Side-chain replacements in a minibinder against a DUF6966 protein

The target is a DUF6966 domain-containing protein from Enterobacterales: MKEEIKKLMMKIIVLLAESDEALWVNRFEWLNYCIDTHYDDALYEIKQLFGSANSFNDLILHRNGYMLKKENDELSSLQDELYSLLKKEIANRNAICGKNDI

The starting binder is a helical minibinder of 85 residues: SQELINEHLERAREKALRAVNYTDEAEEALERLLKFVTPNFQIAISNFSGEEKERLTKEFEKRKKEARKNILKEIREKQREKRAQ

The site consists of a largely looped stretch of the target, from F50 to M67, and the helix that follows it. The stretch offers exposed backbone, the acidic D58 and the hydrophobic I60 and M67, while the helix presents D73, S76, Q79, D80 and Y83. Binder helix 1 reaches both parts, and binder helix 2 lies along the looped stretch.

All structures here are modeled, and the effects on binding are estimates that no experiment has tested. Each variant is made from and compared with the reference, the best design up to that point.

The first variant is K15->E/R18->I, in binder helix 1. K15 hydrogen-bonds to target Q79 and the backbone of N57 and L59, and rests against I60. Binder R18 touches target S76 and forms a salt bridge with D80. Predicted binding is far weaker, and the variant has no reliable modeled placement. Removing positive charges and adding a negative one probably suits this acidic surface poorly, although the two replacements cannot be judged separately.

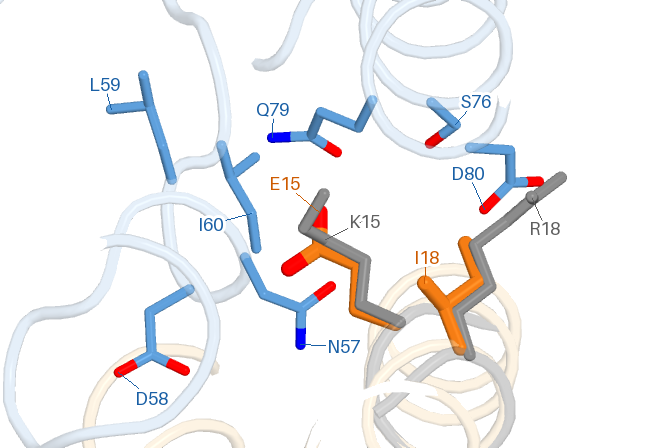
K15->E/R18->I is overlaid on the reference near target N57, L59, Q79 and D80, with old side chains gray, new ones orange and target residues blue. The close-ups each come from a single predicted structure, whose polar contacts are dashed; the discussion ignores those that don't recur across predictions.

In A19->I/T23->V, binder A19 in helix 1 only grazes target N57, while T23 in the following loop touches target G51 and hydrogen-bonds to its backbone. Predicted affinity is much lower, with no trustworthy bound arrangement. Isoleucine may crowd a tight spot, and valine lacks threonine's hydroxyl; either could be responsible.

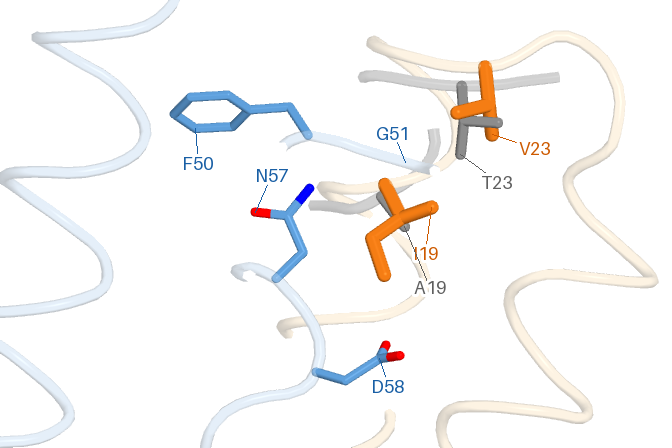
A19->I/T23->V is shown with target F50, G51, N57 and D58.

Y22->L replaces a helix 1 tyrosine that lies against target F50, N57 and Y83 and hydrogen-bonds to D80. The result is weaker predicted binding. Leucine still meets N57 and Y83 but loses F50 and D80, and binder K15 loses its bond to the backbone of target N57. Contacts gained around target N64 to Y66 do not compensate. Leucine seems too short to span this patch, and it has no polar tip.

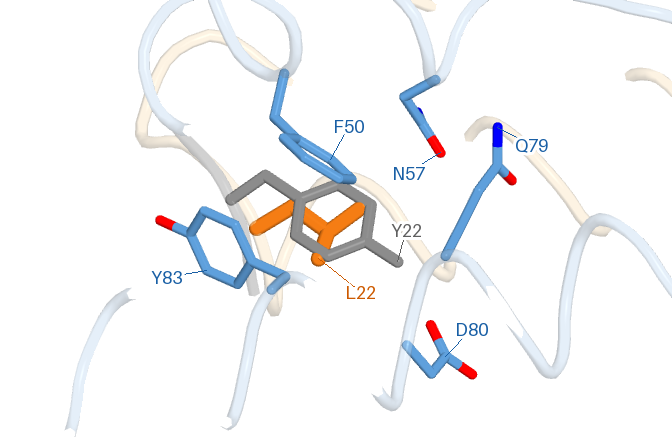
Y22->L is shown among target F50, N57, D80 and Y83.

R18->F puts an aromatic ring in place of the binder arginine that touches target S76 and pairs with D80. Predicted affinity falls sharply, and the binder's position becomes uncertain. This single replacement suggests that bulk cannot substitute for the salt bridge.

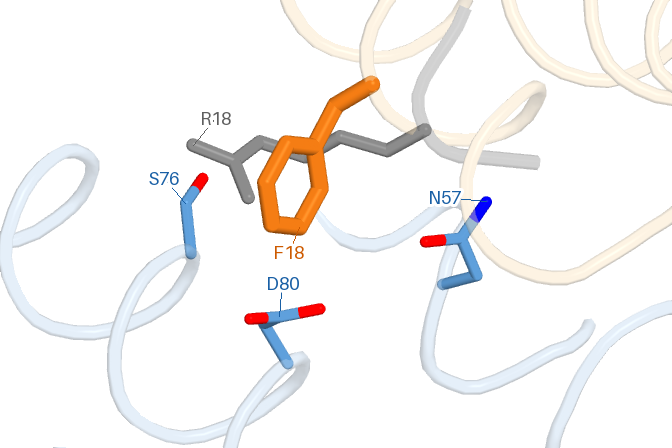
R18->F is shown beside target N57, S76 and D80.

Y22->W enlarges the binder ring that contacts target F50, N57, D80 and Y83. Predicted binding is weaker, and the modeled complex is too uncertain to read contacts from. Aromatic character alone appears insufficient, perhaps because tryptophan has a different shape and lacks the hydroxyl that reaches D80.

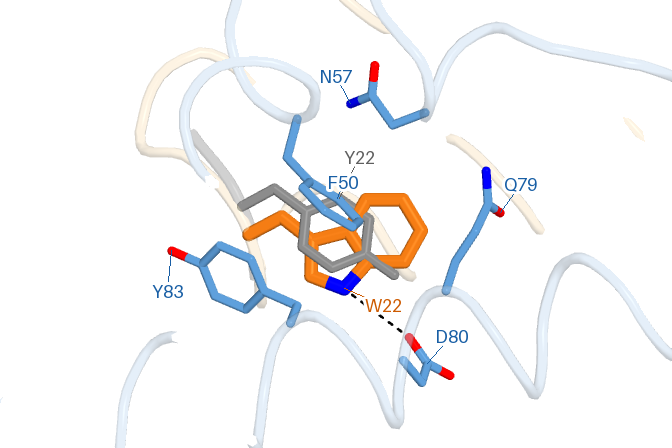
Y22->W is shown with target F50, N57, D80 and Y83.

Y22->K exchanges the same ring, and its hydrogen bond to target D80, for a flexible, positively charged chain. This variant has far lower predicted affinity and no dependable placement. Lysine could in principle pair with D80, but it presumably cannot supply the flat surface that tyrosine offers target F50 and Y83.

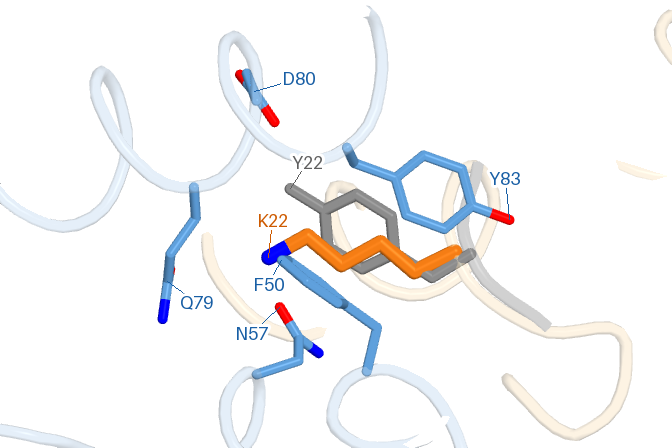
Y22->K is overlaid on the reference near target F50, D80 and Y83.

K15->E/Y22->F reverses the charge of the binder lysine that bonds to target N57, L59 and Q79, and removes the tyrosine hydroxyl directed at target D80. Predicted binding is much weaker, with no well-defined complex. Both variants containing K15->E fare badly, plausibly because glutamate cannot donate lysine's hydrogen bonds, but neither isolates it. The cost of losing only the hydroxyl remains unknown.

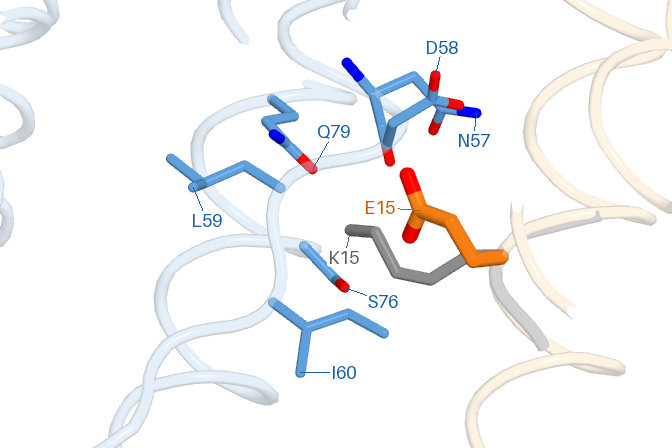
K15->E is overlaid on the reference near target N57, L59, I60 and Q79.

L72->K lies in binder helix 3, where the leucine makes no consistent contact with the target. Predicted affinity is higher, and this variant becomes the reference. The lysine has no steady target partner either. Elsewhere, binder L4 now meets target Y66, binder H8 bonds to the backbone of target G65, and binder I43 reaches target N64, while binder T23 and N40 lose their hydrogen bonds to the target. The effect is presumably indirect, and the contacts do not reveal its cause.

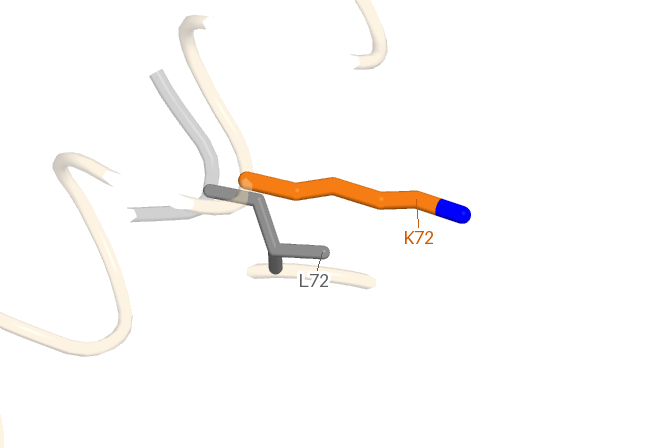
L72->K is shown with no target residue close enough to draw.

N40->L changes a helix 2 asparagine that, in this reference, simply rests against target H62. Predicted binding is stronger, so the replacement is carried forward with L72->K. Leucine keeps H62 and adds target G65 and M67. Binder V37 also meets M67, and binder E14 hydrogen-bonds to target S76. A nonpolar side chain probably suits the surface around the methionine better than an amide with no hydrogen bond to the target.

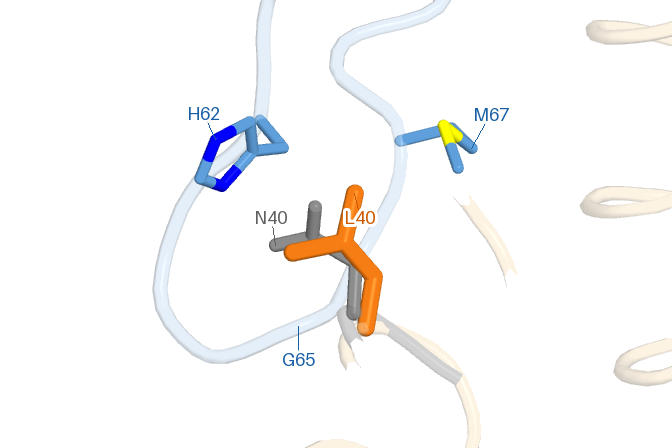
N40->L is shown with target H62, G65 and M67.

R18->E reverses the charge of the binder arginine, which here bonds to the backbone of target S76 and pairs with D80. Predicted affinity is far lower, and no reliable bound structure emerges. Repulsion from D80 is likely, though the phenylalanine result suggests that losing the arginine is already costly.

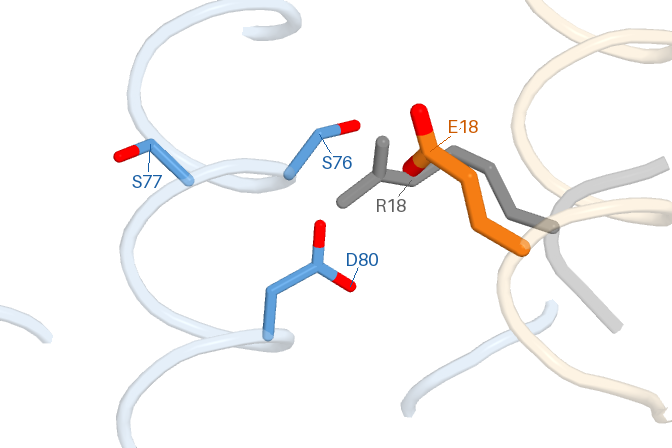
R18->E is overlaid on the reference near target S76, S77 and D80.

I43->R replaces a helix 2 isoleucine that sits against target N64 and G65. Predicted binding is essentially unchanged, and the reference stays. Arginine touches the same residues, which suggests that this part of the loop accepts either a nonpolar or a long charged side chain.

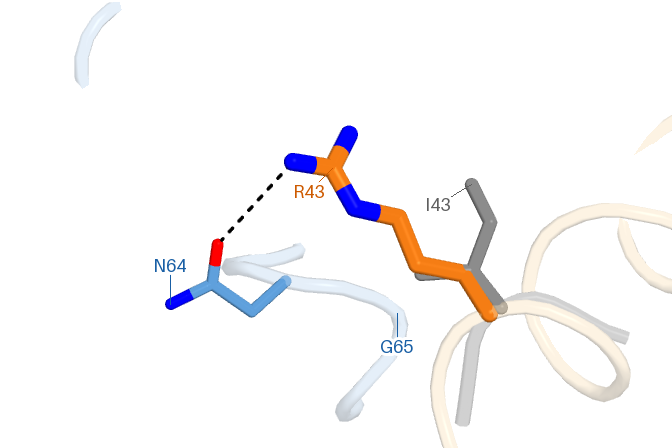
I43->R is shown beside target N64 and G65.

N6->E/R11->E adds glutamates to binder helix 1. N6 has no lasting target contact, whereas R11 lies across target I60, M67 and N72 and forms a salt bridge with D73. The pair gives much weaker predicted binding and leaves the placement unresolved. A negative charge near D73 and the hydrophobic patch is the likelier cause, but N6->E cannot be excluded.

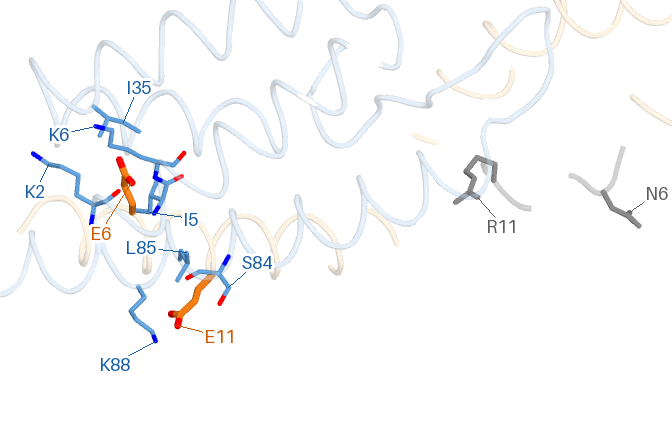
N6->E/R11->E is overlaid on the reference, with target K2, I5, K6, I35, S84, L85 and K88 drawn.

N21->Y enlarges a helix 1 residue that only brushes target Y83. Predicted affinity drops steeply, without a credible bound arrangement. The ring might disturb the neighboring binder Y22, but the asparagine's slight contact does not explain so large a loss.

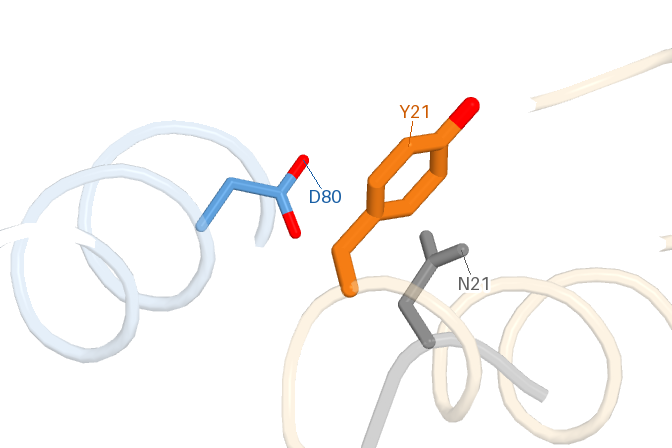
N21->Y is shown near target D80.

R11->I puts a shorter, nonpolar side chain where the binder arginine covers target I60, M67 and N72 and pairs with D73. Predicted affinity stays about level, and the replacement is not kept. Isoleucine preserves that packing without the salt bridge. Binder E14 now sits near the like-charged target D73, and binder E14 and K15 lose their bonds to target S76 and Q79, respectively. Packing therefore seems to matter more than positive charge at position 11.

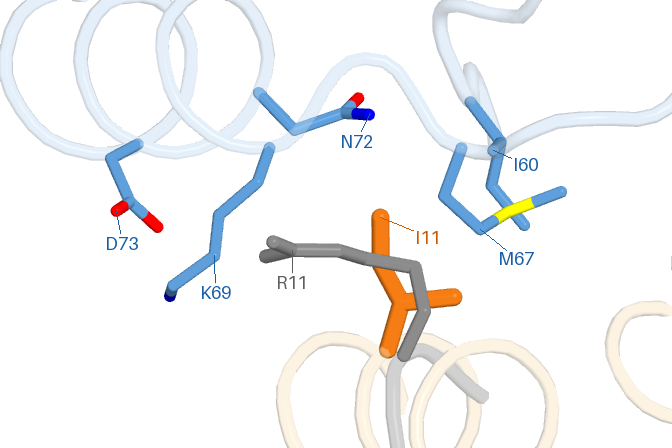
R11->I is shown with target I60, M67, N72 and D73.

F36->I/I43->R alters binder helix 2, where F36 currently contacts target I60 and H62, and I43 contacts target N64 and G65. Together they give stronger predicted binding, and both enter the reference. I36 lies against target D58, and R43 adds a hydrogen bond to N64, while binder V37 eases away from target M67. Since I43->R alone makes little difference, the gain probably comes from F36->I or from the combination. A smaller residue at 36 may let the helix settle more favorably on the loop.

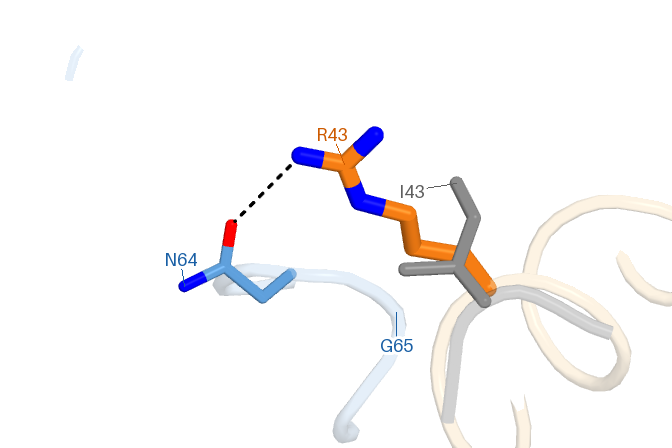
I43->R is shown with target N64 and G65.

V37->M lengthens a helix 2 valine that just skims target I60 and M67. Predicted affinity is lower. Methionine packs against both, and binder I36 and L40 also reach I60, but binder R11 loses its contact with that residue. The added bulk may displace packing that is already useful, so more contact need not mean a better fit.

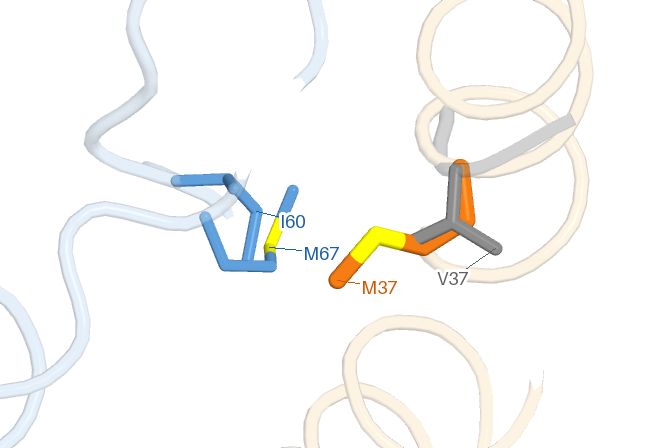
V37->M is shown beside target I60 and M67.

K15->R/Y22->Q changes binder helix 1. K15 lies against target L59 and I60 and bonds to Q79 and the L59 backbone, while binder Y22 spans target F50, N57, D80 and Y83. Predicted binding is far weaker, and the complex is poorly defined. Glutamine gives up the ring, and arginine keeps the charge but alters the bonding geometry. Their shares of the loss cannot be separated.

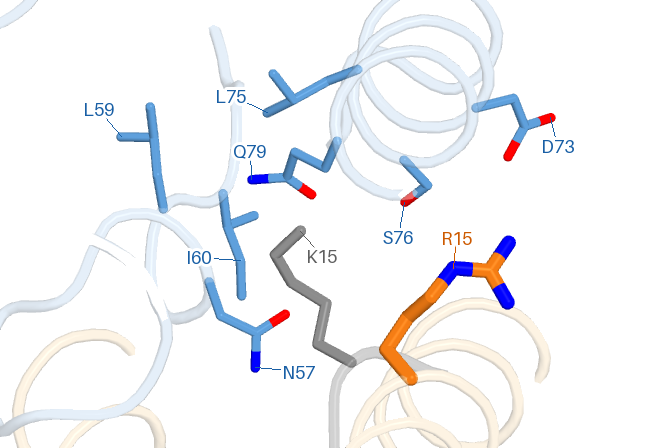
K15->R is overlaid on the reference near target N57, L59, I60 and Q79.

V37->N puts a polar side chain of similar size where the binder valine lightly touches target I60 and M67. The variant has lower predicted affinity. Asparagine makes equally slight contact, and binder R32 gains packing against target D58. An amide probably suits these nonpolar neighbors poorly, and together with V37->M this suggests a preference for a small hydrophobic residue.

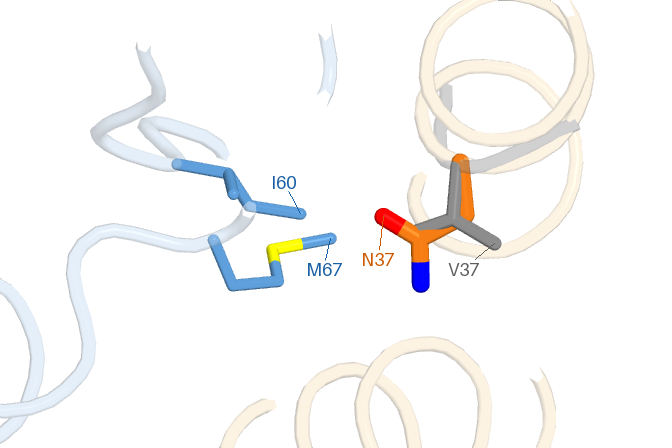
V37->N is shown with target I60 and M67.

The best design overall carries F36->I/N40->L/I43->R/L72->K, with a confidently modeled interface and far higher predicted affinity than the starting binder: SQELINEHLERAREKALRAVNYTDEAEEALERLLKIVTPLFQRAISNFSGEEKERLTKEFEKRKKEARKNIKKEIREKQREKRAQ

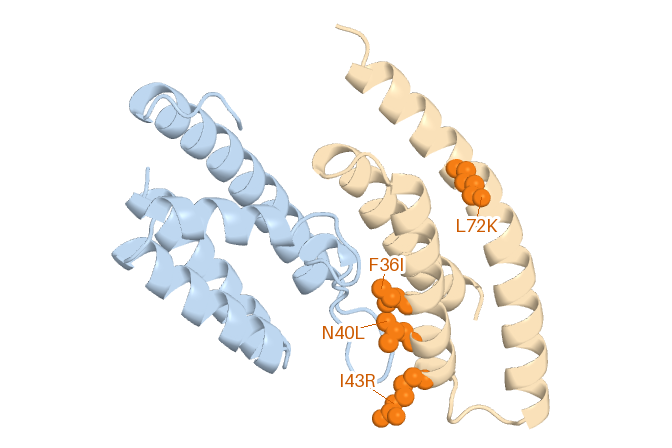
The whole final complex is shown with the target pale blue, the binder pale orange and side chains that differ from the start as orange spheres.

The predictions favor a binder whose helix 1 keeps R18 for the salt bridge to target D80, and Y22 for its fit against target F50, N57 and Y83 and its bond to D80. They also support keeping binder K15, which bonds to target L59 and Q79, although it is only replaced alongside other residues. Binder position 11 appears to need a side chain that covers target I60 and M67, and either arginine or isoleucine serves.

On binder helix 2, the predictions favor leucine at 40 against target H62, G65 and M67, a small nonpolar residue at 37, and isoleucine at 36 combined with arginine at 43, which bonds to target N64. Lysine at binder position 72 is favored without any steady contact. They argue against acidic residues at binder position 18 and probably at 11 and 15, against replacing Y22, and against extra bulk at 21 or 37 or the pair A19->I/T23->V.